Designing a nanobody against bacterial acetyl-coenzyme A synthetase: worked problems

Target, bacterial acetyl-coenzyme A synthetase (possibly one domain): MGRIDDVLNVAGHRIGTAEVESALVSHPKVAEAAVVGRPDDLKGQALVAFVTVKGGVTADAKLREELRAHVAQEIGPVAKPDDIRFAEALPKTRSGKIMRRILKQIASGAEVKGDTTTLEDLNVLAKLAATGDE
Starting nanobody, numbered sequentially along the chain: QVQLQESGGGLVQAGGSLRLSCAASGNIFGIGLMGWYRQAPGKEREFVAGIFFDLKAYADSVKGRFTISRDNAKNTVYLQMNSLKPEDTAVYYCAAFSLRRRLAYWGQGTQVTVSS

Predicted structure:
Amino acid sequence: MGRIDDVLNVAGHRIGTAEVESALVSHPKVAEAAVVGRPDDLKGQALVAFVTVKGGVTADAKLREELRAHVAQEIGPVAKPDDIRFAEALPKTRSGKIMRRILKQIASGAEVKGDTTTLEDLNVLAKLAATGDE
Amino acid sequence: QVQLQESGGGLVQAGGSLRLSCAASGNIFGIGLMGWYRQAPGKEREFVAGIFFDLKAYADSVKGRFTISRDNAKNTVYLQMNSLKPEDTAVYYCAAFSLRRRLAYWGQGTQVTVSS
Repeated sequence: MGRIDDVLNVAGHRIGTAEVESALVSHPKVAEAAVVGRPDDLKGQALVAFVTVKGGVTADAKLREELRAHVAQEIGPVAKPDDIRFAEALPKTRSGKIMRRILKQIASGAEVKGDTTTLEDLNVLAKLAATGDE
Repeated sequence: QVQLQESGGGLVQAGGSLRLSCAASGNIFGIGLMGWYRQAPGKEREFVAGIFFDLKAYADSVKGRFTISRDNAKNTVYLQMNSLKPEDTAVYYCAAFSLRRRLAYWGQGTQVTVSS
């Protein structure tokens, strides 16, 4: 059913990432969502969502605001993602597990400083894309 | 389909610089994972640099000398190559990886030749 949730502290509120993910996926234009936290000087942590859209949907700034409003309506204003990033697919391991480490790195905005782990993650994604069936 | 076109290759002396460009066209929306690979004569194609959203990674042999970047408005990925060495001589290929379709798209390559 569910995984152990990441619980983030956003402006003094405890926010479960799985709850925000569920709210995003409940929107008819969203196929998948993954939510991670990043450090934020004002709130402690900020919510960053990575979203894939259903076929035929245009992923633009208008949709981004529509999704932020949807989460605010479903959960409350404090749960509104600070950033929504659109992708054709979420990065997944061979077993189908979302690679949250790479998403957290992207969300924090830091450039990789030659981290071997990041290189390995990108190579895994490239190999999975190139093989199709593995 | 996705089409990739590399440019910016050429002949350069050791210590010099080149900037490669990879212009992407076609159905590229949402493809976030792109990279540069190279192949020297008699060798296998090897990874040079990759970019996934804002996240960048480099092969050890080029760290500190090469920089990958992307201009999303132009659908173009760049490879700035500084302090070039003869061992950087290769055909450089741009690749884009569709995680959804599980396909890799490749350009035709651009020759980089570094003379001593």

Every structure and binding outcome below is a prediction computed from modelled complexes of target and binder, not a measurement.

1. Problem: The first candidate is F52W/A104V. In CDR2, F52 packs against the target's P91, I102, I106, L122 and L125; in CDR3, A104 rests on the target's A130. Is F52W/A104V predicted to be a favourable change for binding the target?
Solution: No, unfavourable, and by a large predicted margin. The model no longer places the binder reliably, so there are no new contacts to read. Position 52 is already surrounded by target side chains, so the bulkier tryptophan may not fit, but the pair was not separated. The starting design remains the working design.

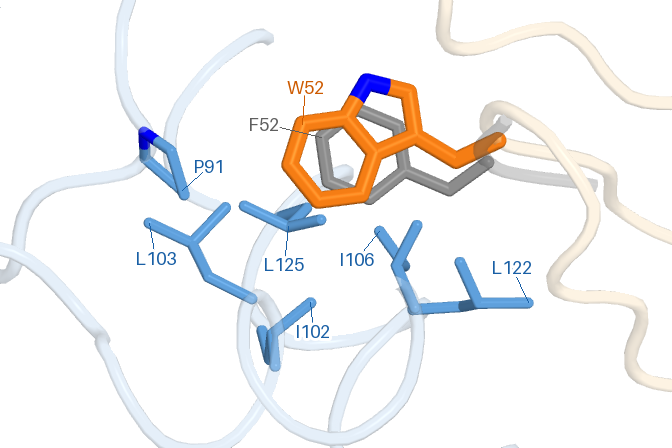
Close-up of F52W with target residues P91, I102, L103, I106, L122 and L125; the old side chain is gray, the new one orange and the target blue. The close-ups each come from a single predicted structure, whose polar contacts are dashed; some don't hold up in repeat predictions, and the text doesn't count them.

2. Problem: The next candidate is G30K/L103I/A104M. G30, in CDR1, shares a backbone-to-backbone hydrogen bond with the target's E88. In CDR3, L103 makes the same kind of bond with A129, and A104 touches A130. Is the G30K/L103I/A104M variant predicted to bind the target worse?
Solution: Yes, far worse. No dependable placement emerges, so the contacts cannot explain the predicted loss or assign it to one of the three substitutions. The working design is unchanged.

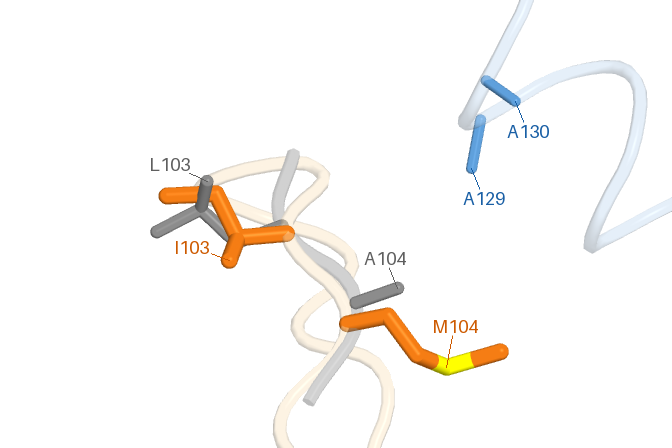
Close-up of L103I and A104M with target residues A129 and A130.

3. Problem: Now consider Y58L/R102Y. Y58, in CDR2, only grazes the target's L119, while R102, in CDR3, packs against G132. Predicted gain, loss or no change from Y58L/R102Y?
Solution: A predicted loss. L58 lightly touches G114 and L119, and Y102 forms a backbone-to-backbone hydrogen bond with G132. Those contacts do not account for the result. One possibility is the loss of arginine's positive charge close to the target's acidic D133 and E134. Neither substitution is kept.

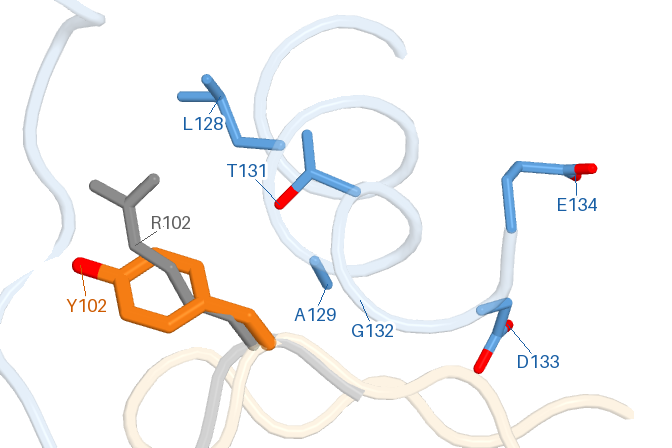
Close-up of R102Y with target residues L128, A129, T131, G132, D133 and E134.

4. Problem: The candidate F29S/L33N changes two CDR1 residues. F29 packs against the target's A59, and L33 against L125 and A126. True or false: relative to the working design, F29S/L33N is predicted to favor binding to the target.
Solution: False; it is predicted to disfavor binding strongly. The model finds no trustworthy arrangement for the variant. Both substitutions put a polar side chain where a hydrophobic one met hydrophobic target residues, which probably costs binding, though their shares are unknown. The working design stands.

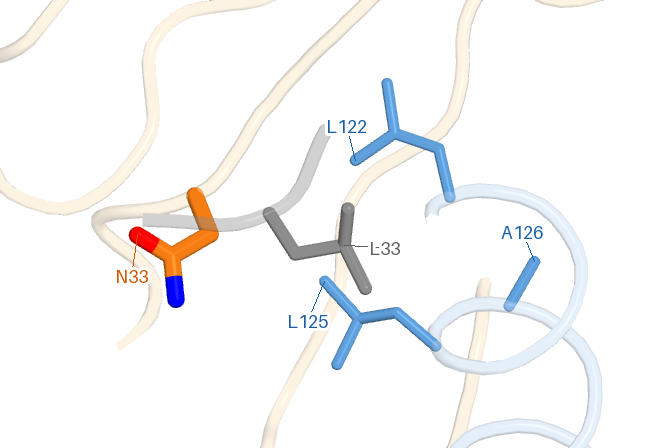
Close-up of L33N with target residues L122, L125 and A126.

5. Problem: F29H/F52I/F53W alters three aromatic residues. F29 meets the target's A59; F52 packs against P91, I102, I106, L122 and L125; and F53, also in CDR2, packs against A87 and I106. What is the likely predicted effect of F29H/F52I/F53W?
Solution: Likely a loss in binding. H29 has no lasting contact and I52 keeps only I106, while W53 packs against the target's A87, L103 and I106. Hydrogen bonds from G30 and S98 to E88 disappear, as does the salt bridge from K56 to E111. Isoleucine is probably too small to cover what the phenylalanine ring covered, but three changes came together. None is kept.

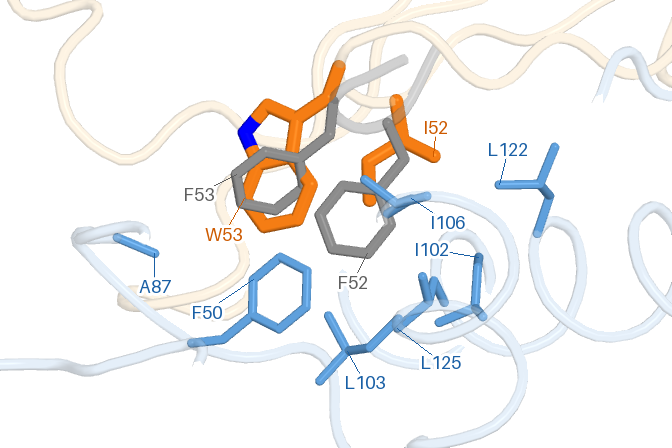
Close-up of F52I and F53W with target residues F50, A87, I102, L103, I106, L122 and L125.

6. Problem: F52Y/D54N affects CDR2 alone. F52 has the five target contacts already described, and D54 forms a salt bridge with the target's R85. Would one anticipate the F52Y/D54N variant to bind the target less well than the working design?
Solution: No; better predicted binding is anticipated. Y52 keeps all five contacts, and N54 gives up the salt bridge to pack against I106. A57 gains T118, whereas L55 loses T118 and L99 loses P91. This tally does not explain the gain, though tyrosine does retain an aromatic ring. Both substitutions enter the working design.

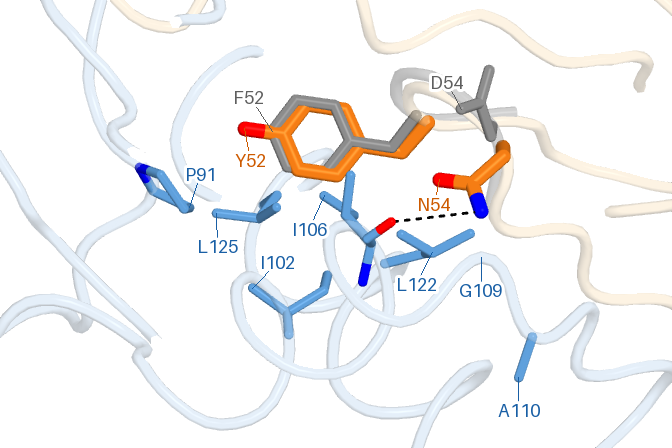
Close-up of F52Y and D54N with target residues P91, I102, I106, G109, A110, L122 and L125.

7. Problem: The candidate is N54A/L99E. N54 packs against the target's I106. L99, in CDR3, packs against L125, and its backbone hydrogen-bonds to E88. Is N54A/L99E predicted to be a favourable change for binding the target?
Solution: No, unfavourable, with a large predicted loss. The variant has no reliably modelled position. A negative E99 near the target's negative E88 would probably be repelled, although N54A may contribute. The working design keeps N54 and L99.

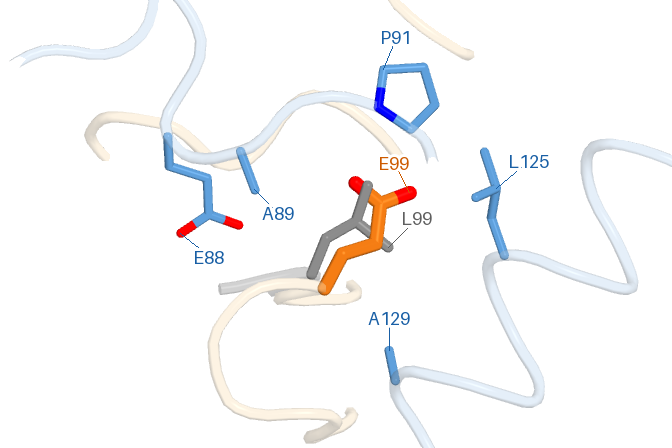
Close-up of L99E, laid onto the working design's pose, with target residues E88, A89, P91, L125 and A129.

8. Problem: F97K/R102S changes two CDR3 residues. F97 packs against the target's A126 and A129. R102 packs against G132, shares a backbone-to-backbone hydrogen bond with it, and uses its side chain to hydrogen-bond to the backbone of D133. Is the F97K/R102S variant predicted to bind the target worse?
Solution: Yes, far worse. Again, the model cannot settle the binder on the target. Lysine is a poor replacement for an aromatic ring against alanines, and serine is shorter than arginine and uncharged; either could matter. Neither is carried forward.

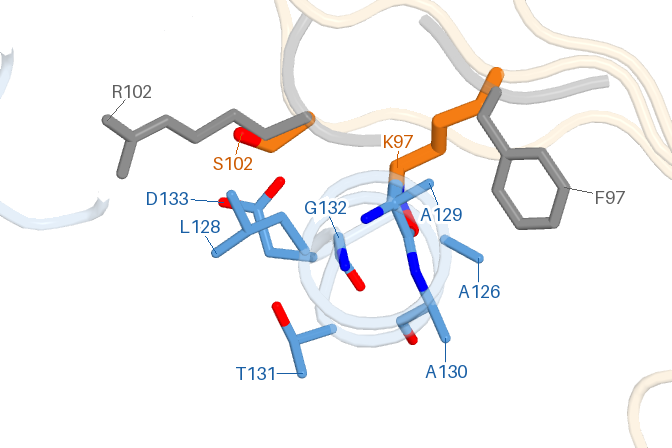
Close-up of F97K and R102S with target residues A126, L128, A129, A130, T131, G132 and D133.

9. Problem: Consider G50L/F53W/L103R. G50, in CDR2, just brushes the target's L122; F53 packs against I106; L103 shares a backbone-to-backbone hydrogen bond with A129. Predicted gain, loss or no change from G50L/F53W/L103R?
Solution: A predicted gain. L50 packs against L122 and N123, W53 reaches the target's F50 and R85 as well as I106, and R103 keeps its backbone bond. F29 loses A59 and A57 loses T118. The larger side chains at 50 and 53 probably help by covering more of the target, but no variant isolates them. All three substitutions are adopted.

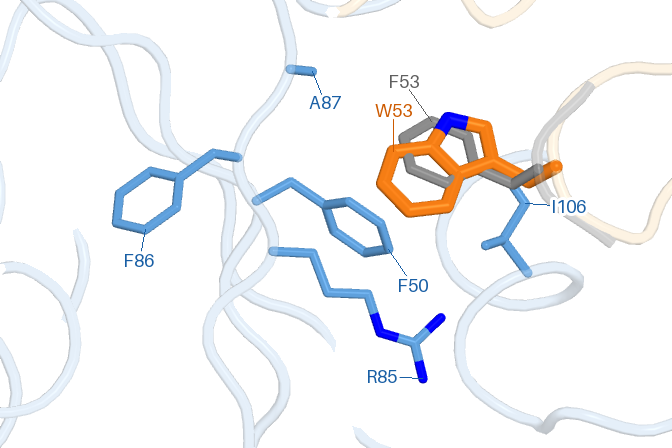
Close-up of F53W with target residues F50, R85, F86, A87 and I106.

10. Problem: The candidate is I31G/A104V. I31, in CDR1, skims the target's E88, and A104 packs against A130. True or false: relative to the working design, I31G/A104V is predicted to favor binding to the target.
Solution: True. V104 packs against A129 and A130, and its backbone hydrogen-bonds to D133. G31 touches nothing steadily, yet F29 now packs against F86, A87 and E88; L50 loses N123. Valine's extra bulk may help, but the two effects are not separated. Both substitutions join the working design.

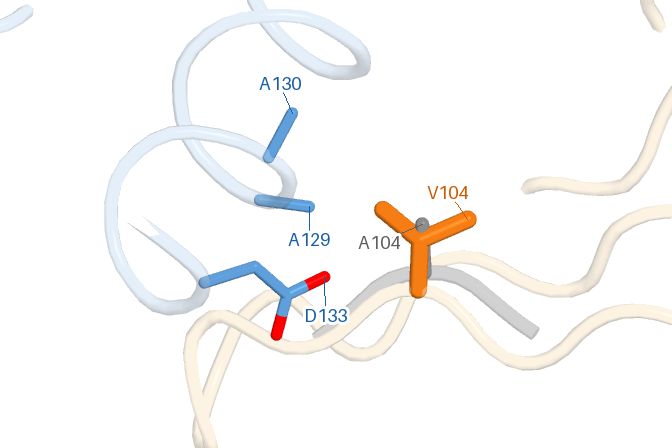
Close-up of A104V with target residues A129, A130 and D133.

11. Problem: N54D/A57S/S98D comes next. In CDR2, N54 packs against the target's I106 and its side chain hydrogen-bonds to that residue's backbone, while A57 packs against L119. In CDR3, S98 hydrogen-bonds to E88. What is the likely predicted effect of N54D/A57S/S98D?
Solution: Likely a loss in binding. D54 only skims I106 and G109, S57 keeps L119, and D98 lightly touches A129. L99 loses its backbone bond to E88, despite new packing by L50 on N123 and A126 and by L55 on T118. Negative charge at 98 probably sits badly near E88, though the loss is shared among three changes. The working design is unchanged.

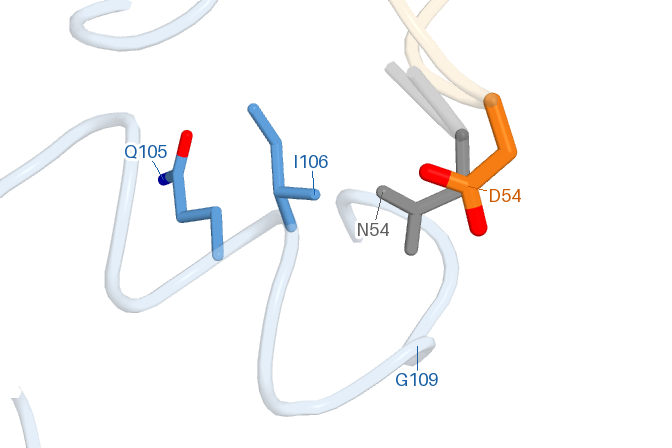
Close-up of N54D with target residues Q105, I106 and G109.

12. Problem: F97E/L99T returns to CDR3. F97 packs against the target's A126 and A129; L99 packs against L125 and makes a backbone hydrogen bond to E88. Would one anticipate the F97E/L99T variant to bind the target less well than the working design?
Solution: Yes, much weaker predicted binding is anticipated. The binder shifts on the target: E97 keeps only A129, T99 meets A89, and F29 loses F86, A87 and E88. New hydrogen bonds from G31 to A89 and Y37 to A126, plus Y37 packing on A130, do not compensate. Both substitutions make a hydrophobic patch more polar, a likely but unseparated cause. Neither is kept.

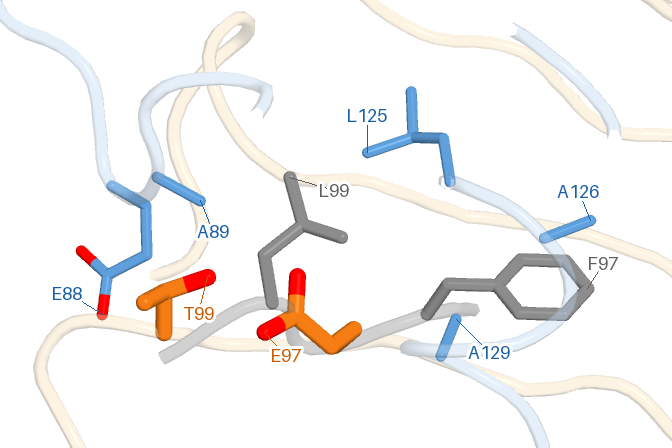
Close-up of F97E and L99T with target residues E88, A89, L125, A126 and A129.

13. Problem: In F29I/R101W, F29 packs against the target's F86, A87 and E88, while R101, in CDR3, only skims E88. Is F29I/R101W predicted to be a favourable change for binding the target?
Solution: Neutral, neither favourable nor harmful in the prediction. I29 keeps A87 and E88, and W101 still just skims E88. Isoleucine probably serves because it is also hydrophobic. With no predicted advantage, the pair is not carried forward.

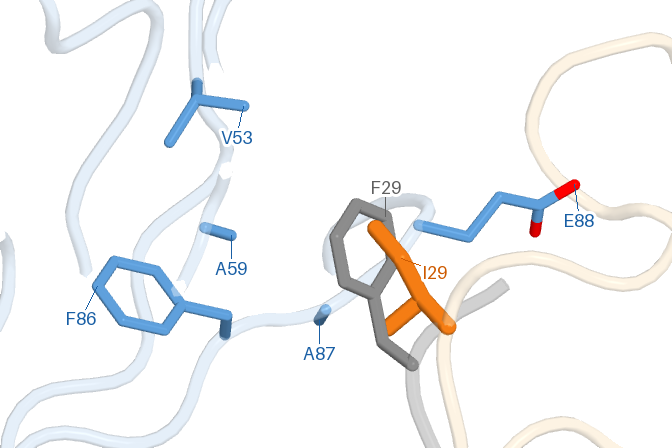
Close-up of F29I with target residues V53, A59, F86, A87 and E88.

14. Problem: F29Q/A57Y starts from the same F29 contacts with F86, A87 and E88; A57 packs against the target's L119. Is the F29Q/A57Y variant predicted to bind the target worse?
Solution: Yes, worse. Q29 packs against A87 and its side chain hydrogen-bonds to the backbone of A87 and E88, while Y57 packs against L119 and L122. Added contacts therefore do not bring a predicted gain. Losing the hydrophobic packing on F86 may matter, but A57Y is not ruled out. The working design keeps F29 and A57.

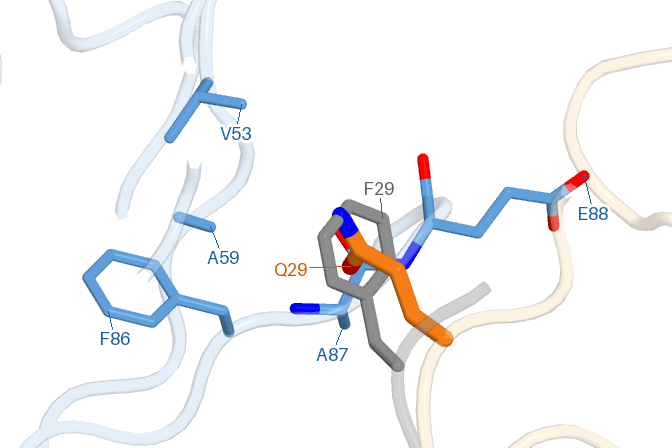
Close-up of F29Q with target residues V53, A59, F86, A87 and E88.

15. Problem: The candidate is L33I/Y58R/R100K. L33 packs against the target's L125 and A126, Y58 grazes L119, and R100, in CDR3, packs against E88. Predicted gain, loss or no change from L33I/Y58R/R100K?
Solution: A predicted loss. I33 keeps L125 but not A126, R58 has no steady contact, and K100 stays on E88. F29 also loses F86, A87 and E88. Isoleucine's different shape may suit this spot less well than leucine's, but three changes are mixed. None is adopted.

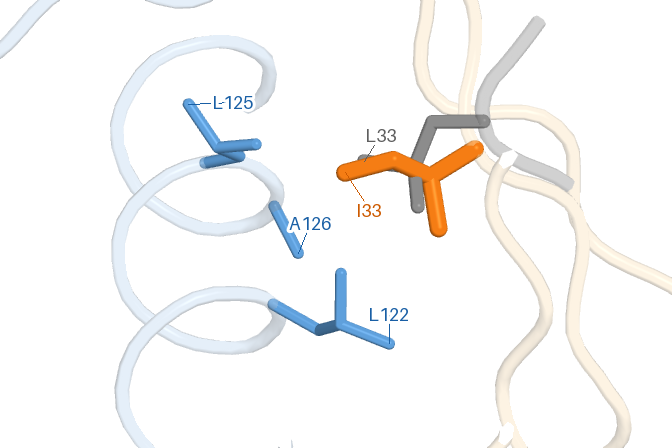
Close-up of L33I with target residues L122, L125 and A126.

16. Problem: L33V/Y58V revisits two of those positions, with L33 on the target's L125 and A126 and Y58 grazing L119. True or false: relative to the working design, L33V/Y58V is predicted to favor binding to the target.
Solution: False; it is predicted to disfavor binding. V33 keeps only L125, and V58 has no steady contact. R100 gains a salt bridge with E88, but F29 loses E88 and L99 loses its backbone bond there. Valine is smaller than leucine, a plausible though unisolated reason. The working design stays as it was.

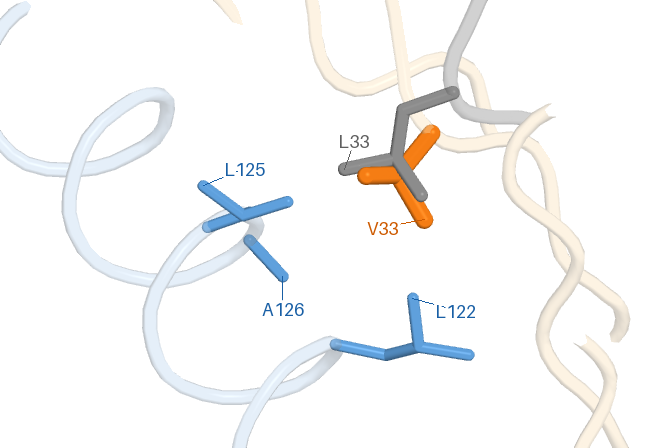
Close-up of L33V with target residues L122, L125 and A126.

The best design overall is therefore the one reached with I31G/A104V. It carries I31G, G50L, F52Y, F53W, D54N, L103R and A104V, and is predicted to bind far better than the start.

Final design: QVQLQESGGGLVQAGGSLRLSCAASGNIFGGGLMGWYRQAPGKEREFVALIYWNLKAYADSVKGRFTISRDNAKNTVYLQMNSLKPEDTAVYYCAAFSLRRRRVYWGQGTQVTVSS

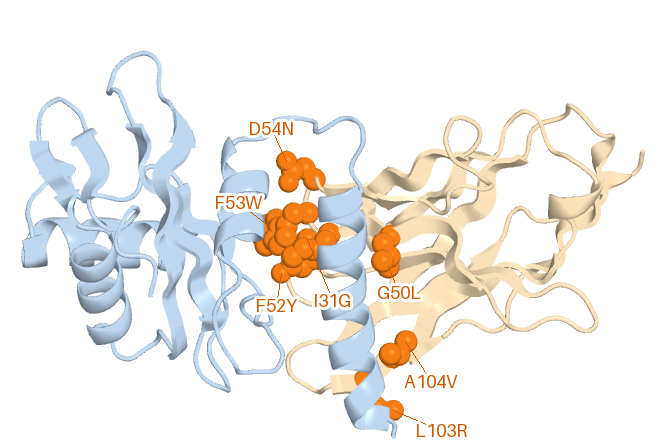
The whole final complex, with the target pale blue, the binder pale orange, and the side chains that differ from the start shown as orange spheres.

What this target wants from a binder: the predictions favor a hydrophobic core. Keep an aromatic residue at 52, where tyrosine did best, and leucine at 33 and 99; every replacement tried at 33 or 99 belonged to a losing candidate. Keep phenylalanine at 97, since both candidates with a charged residue there lost heavily. Position 29 appears to want a hydrophobic side chain: isoleucine was tolerated, while serine, histidine and glutamine came with losses. Leucine at 50, tryptophan at 53 and valine at 104 appear in the best design, though 53 and 104 also had losing combinations. Around the core, the predictions favor asparagine at 54, serine at 98 and arginine at 102. Position 103 holds A129 through its backbone, and arginine is accepted there. Avoid added negative charge near the target's E88, and leave Y58 alone: it touches little, yet all three replacements accompanied losses. Because substitutions were tested in groups, these lessons are leads, not proof about single residues.